A phenylalanine in a loop of AlkB, the bacterial alpha-ketoglutarate-dependent dioxygenase, is the landmark of this binding site. Side chains from all three helices of an 83-residue minibinder gather around it. Every complex described here is a computed model, and the binding outcomes are predicted from those models, not measured.

Target sequence: MSNQLFPIEGEILPTDGSAVLLPAFLDHITADDLLTELLGSLRWEEPQLMMFGKSVTEPRLSTWHADPGLNYTYSGLERIAQPWTTQLLHVRQLCETVTSHTFNGVLVNLYRNGSDHLGWHSDDEKVNGPEPIIASISLGADRRFDFRHRDTKEVVSTTLSHGSLLVMSGLSQKCWVHRLPKTPRLEQPRINLTFRHLFPQ

Starting binder: MTFDEVFEEFLEKFLEFVEFLKEKVGNINVSEEQAEEFFEFFFDNALENPGIDRSYESMVEQFFDFYDIEGNSKELLEEFENR

That phenylalanine is the target's F52. The binder's second helix supplies most of the interface, reaching from F52 and M51 across to the target's W120 and R179. Each step below makes one substitution in the best design so far, initially the starting binder, and is judged against it.

The first step, Y56->M in the binder's third helix, leaves predicted binding about the same. Methionine rests against the target's F52 just as tyrosine does, so this contact does not seem to require a ring. The binder keeps Y56.

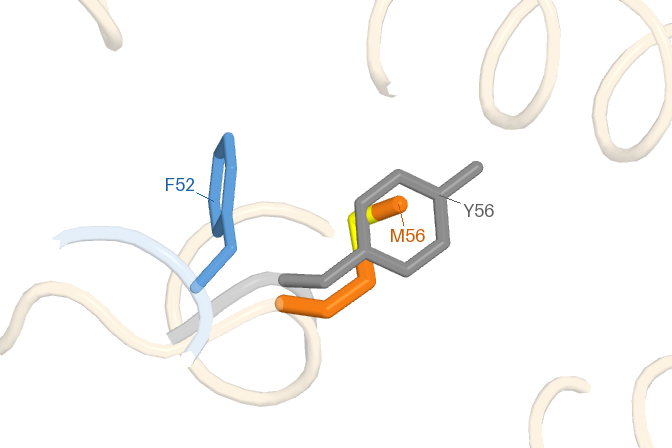
Y56->M beside the target's F52, with the old side chain in gray, the new one in orange and the target in blue. Only one of the repeated predictions is pictured each time, with dashes for its possible hydrogen bonds; the text goes by what most predictions agree on, which may be fewer bonds.

In the second helix, F41->W is predicted to weaken binding. Phenylalanine lies against the target's W120 and V177, whereas tryptophan leaves both and only grazes R148. The binder's V6 also loses the target's K54. The larger ring probably fits this patch poorly.

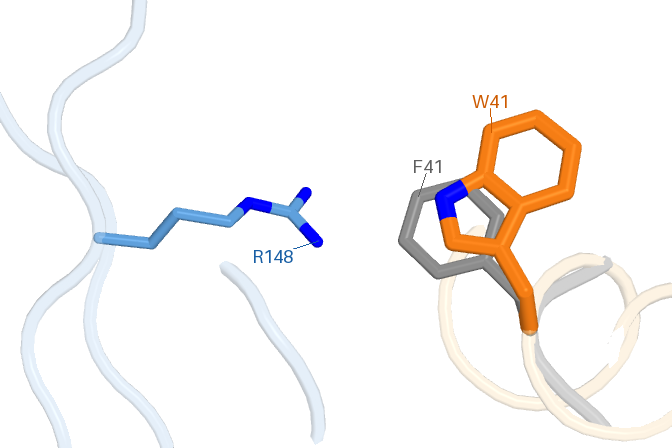
F41->W near the target's R148, with the old binder laid onto the new pose.

With F10->E in the first helix, the score is essentially unchanged. Phenylalanine touches the target's F52 and K54, while glutamate keeps the F52 contact and forms a salt bridge with K54, as does the binder's E9. These charge pairs may offset losses elsewhere, including the backbone hydrogen bond from the binder's R54 to F52. F10 stays.

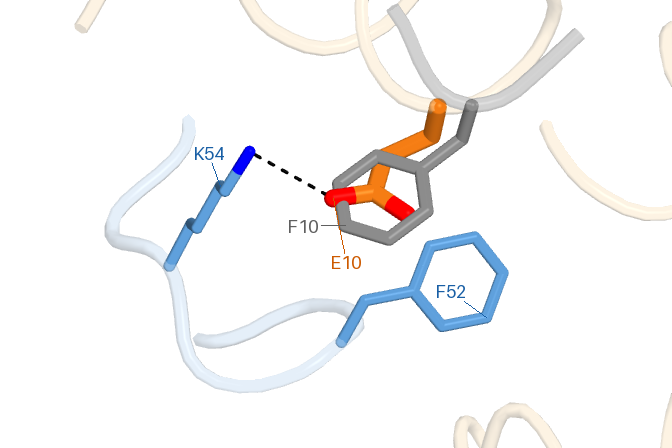
F10->E with the target's F52 and K54.

Predicted binding is weaker with F41->I. Isoleucine still meets the target's W120 but not V177, and the binder's E48 loses its hydrogen bond to the backbone of the target's G119. A short, branched side chain apparently cannot span the surface that the flat ring covers.

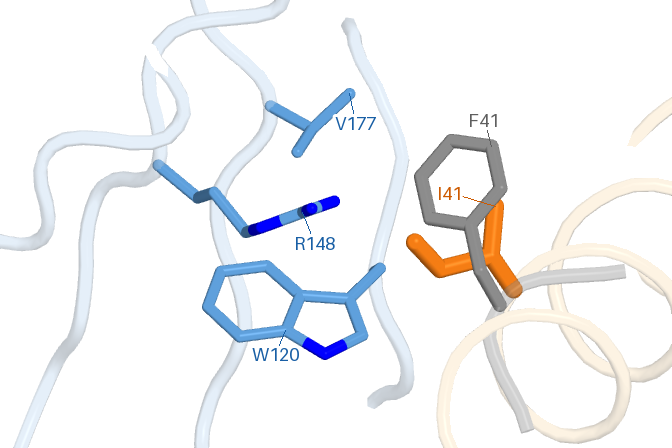
F41->I among the target's W120, R148 and V177.

R54->M, in the loop between the binder's second and third helices, is inferior by the score. Methionine preserves both the packing against the target's L49 and M51 and the backbone hydrogen bond with F52, so the contacts do not explain the drop.

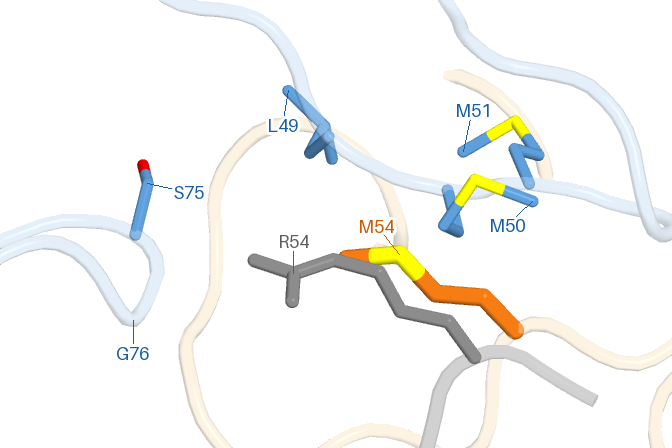
R54->M alongside the target's L49, M50, M51, S75 and G76.

Back in the second helix, A46->W is predicted to weaken binding greatly. Alanine's methyl group sits against the target's M51. The tryptophan variant cannot be placed reliably, so its contacts are unknown, though a shortage of room for so large a ring is a plausible cause.

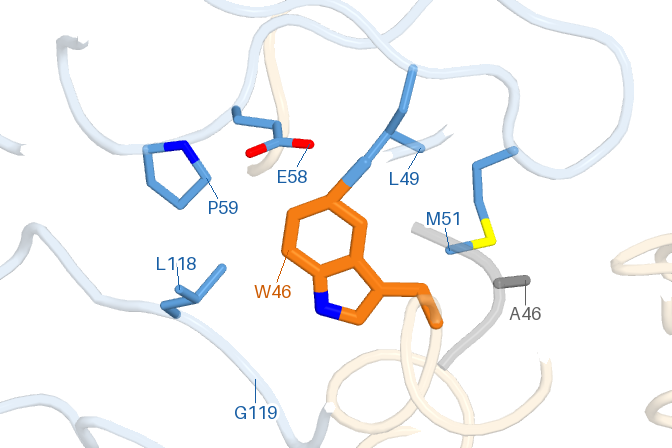
A46->W with the target's L49, M51, E58, P59, L118 and G119.

The substitution R54->Y is far inferior by the score. Tyrosine retains the target's M51 and the backbone bond with F52, and adds a backbone bond with M50, but gives up L49. Despite new contacts elsewhere with the target's E58 and Y74, the binder's F41 parts from W120 and its E48 loses the bond to G119. This suggests that the ring unsettles the second helix.

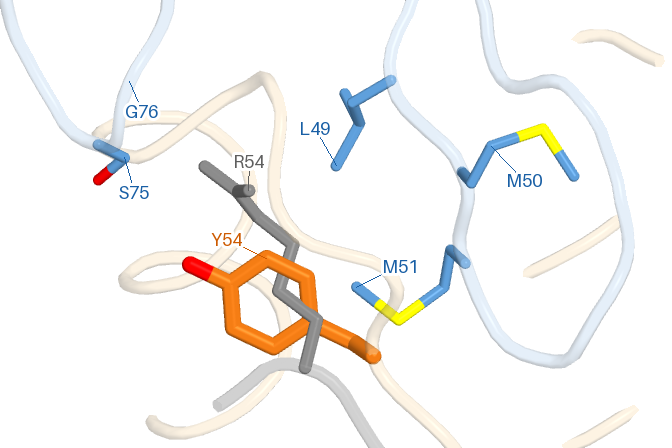
R54->Y alongside the target's L49, M50, M51, S75 and G76.

In the same binder loop, P50->Y is predicted to strengthen binding. Proline only brushes the target's S75 and G76, while tyrosine settles against T73. Neighbors join in: the binder's L47 gains a backbone hydrogen bond to the target's S75, and its N49 a hydrogen bond to D124. Both the longer reach and the release of proline's backbone constraint may help. This becomes the best design so far.

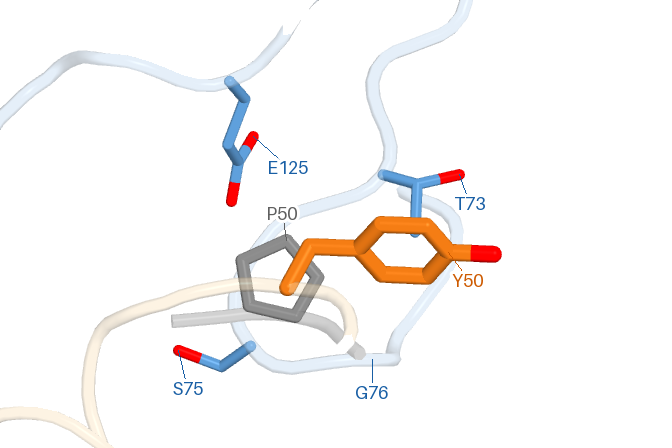
P50->Y near the target's T73, S75, G76 and E125.

With Y50 in place, L47->F in the second helix makes predicted binding stronger. Leucine touches the target's L49 and M51 and has the backbone bond to S75. Phenylalanine drops that bond but keeps the packing and extends it to V56, E58 and P59, likely covering a largely nonpolar surface more fully. The best design so far now carries Y50 and F47.

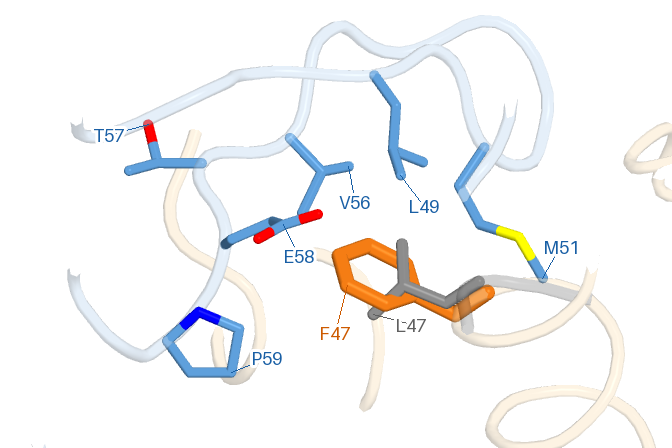
L47->F among the target's L49, M51, V56, T57, E58 and P59.

In the first helix, F10->H is inferior by the score. Histidine touches the target's F52 and K54 just as phenylalanine does, so the contacts offer no explanation. Its more polar ring may be a poorer partner for F52, without the salt bridge that glutamate offers in exchange.

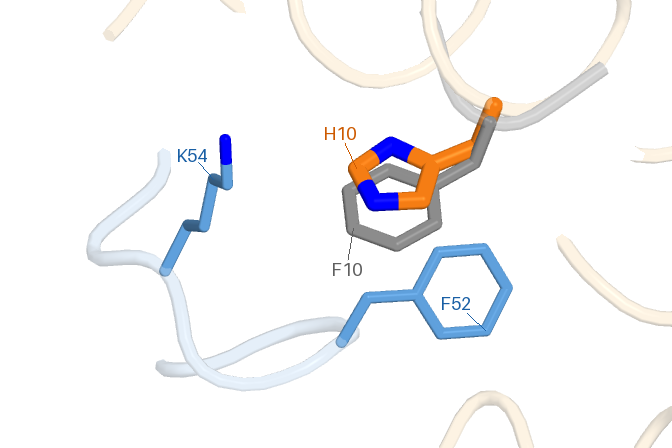
F10->H with the target's F52 and K54.

Predicted binding is weaker after R54->V. In this background, arginine leans on the target's L49 and M51 and also hydrogen-bonds to the backbone of S75. Valine, presumably too short for these, keeps only the backbone bond with F52. The binder's D53 picks up contacts with the target's M50 and F52, but its Y50 comes away from T73 and its F41 from R148.

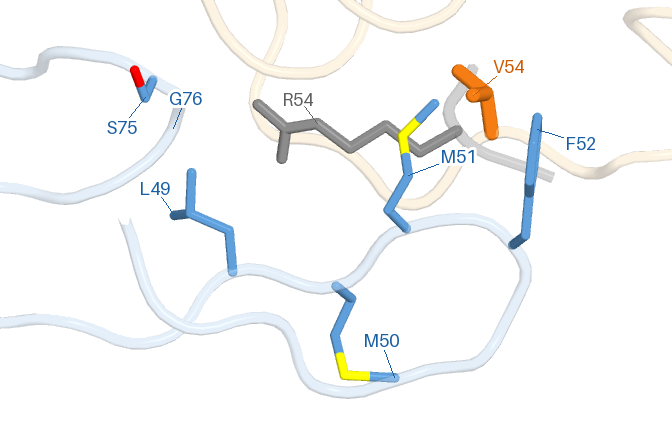
R54->V alongside the target's L49, M50, M51, F52, S75 and G76.

A46->Y is predicted to weaken binding sharply. Tyrosine touches the target's M51 as alanine does, yet the binder's E40 loses its salt bridge with R179 and its F41 loses W120. Taken with the less certain tryptophan result, this suggests that bulk here pushes the second helix out of position.

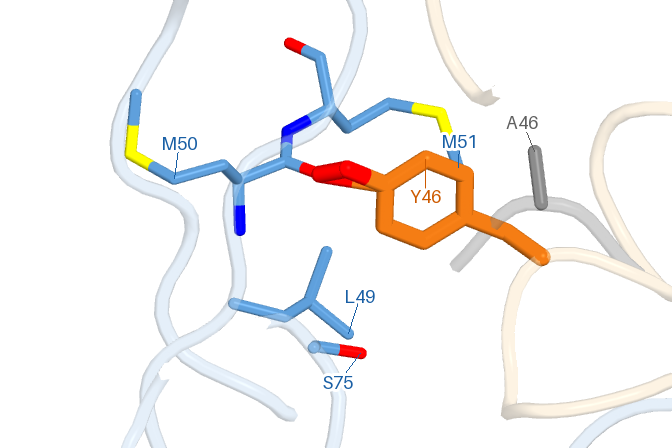
A46->Y near the target's L49, M50, M51 and S75.

Made again, now alongside F47 and Y50, F41->I is far inferior by the score. Phenylalanine here touches the target's W120, R148 and V177, and isoleucine once more misses V177. The binder's R54 also loses its bond to the target's S75. Every replacement tried at position 41 gives up V177, which hints that this contact matters.

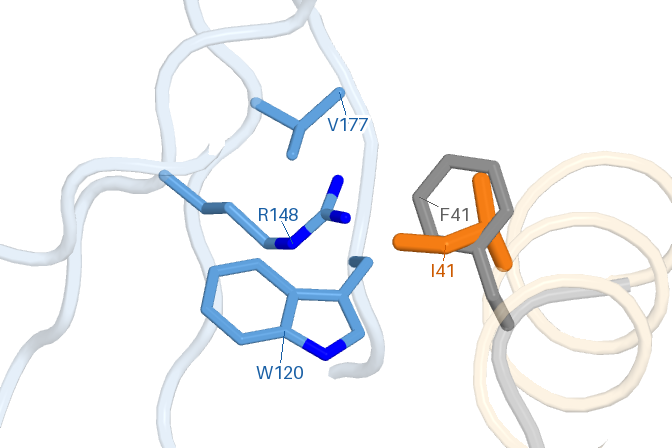
F41->I among the target's W120, R148 and V177.

With V6->L in the first helix, predicted binding is weaker. Leucine keeps valine's contacts with the target's K54 and V56 and adds M51, but the binder's F42 and M59 both lose touch with the target's F52. The extra length seems to buy a local contact at the expense of the cluster around that ring.

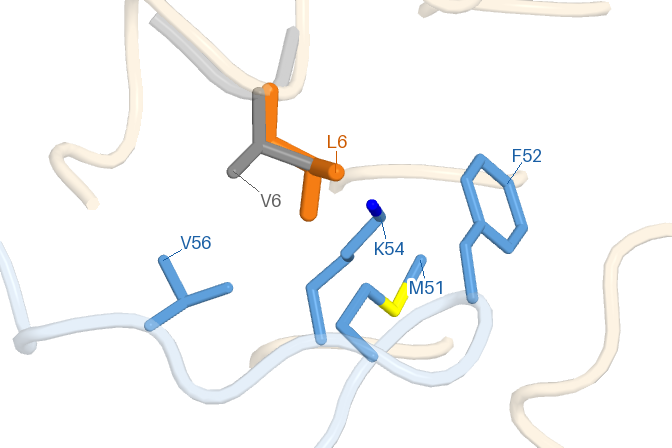
V6->L with the target's M51, F52, K54 and V56.

One turn along the helix, F10->I makes predicted binding much weaker. Isoleucine holds on to the target's F52 but not K54. Although the binder's E9 gains a salt bridge with K54, its M1, F39 and F41 lose contact with the target's K54, F52 and R148, respectively. Branching close to the backbone, which phenylalanine, glutamate and histidine all lack, may disturb the packing.

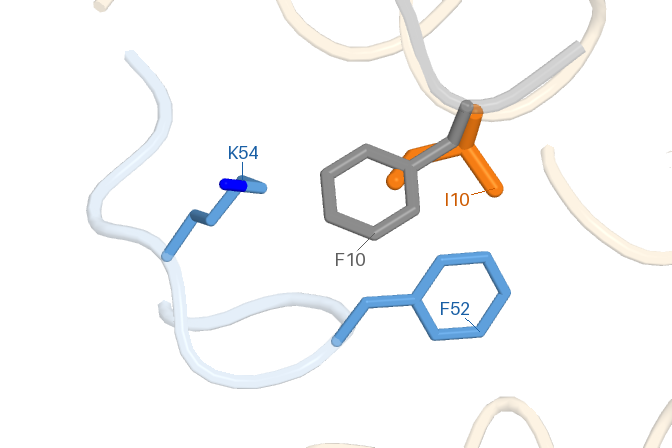
F10->I with the target's F52 and K54.

The best design overall is the starting binder with P50->Y and L47->F. Its predicted binding is far stronger than that of the start, and its interface is modeled with confidence.

Final binder: MTFDEVFEEFLEKFLEFVEFLKEKVGNINVSEEQAEEFFEFFFDNAFENYGIDRSYESMVEQFFDFYDIEGNSKELLEEFENR

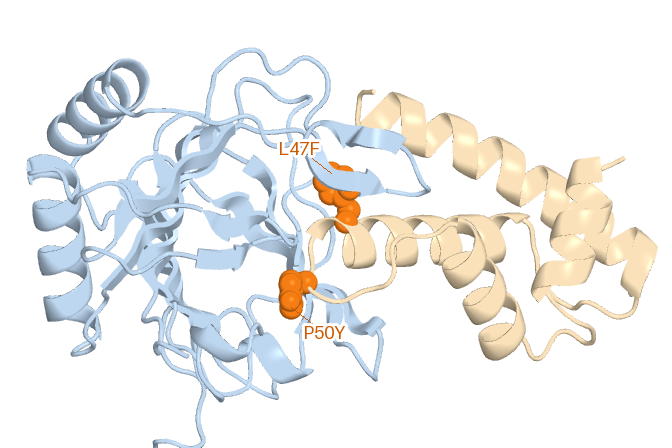
The whole final complex, with the target in pale blue, the binder in pale orange and the binder's F47 and Y50 side chains as orange spheres.

The predictions favor a binder that wraps the target's F52 in hydrophobic side chains, here F10, F39, F42, F43, Y56 and M59. They also favor aromatic rings on the surrounding surface: F47 over the target's L49, M51, V56, E58 and P59, Y50 against its T73 and G76, and F41 across its W120, R148 and V177. At binder position 54, arginine, which combines long reach with hydrogen bonding, is preferred to methionine, tyrosine and valine. The binder's acidic D4, E40 and E48 pair with the target's K182, R179 and R60, though no step tests them directly.

There is some latitude for methionine at binder position 56 and glutamate at 10, at least in the starting background. The models argue against histidine or isoleucine at 10, tryptophan or isoleucine at 41, leucine in place of the compact V6, and large rings in place of the small A46.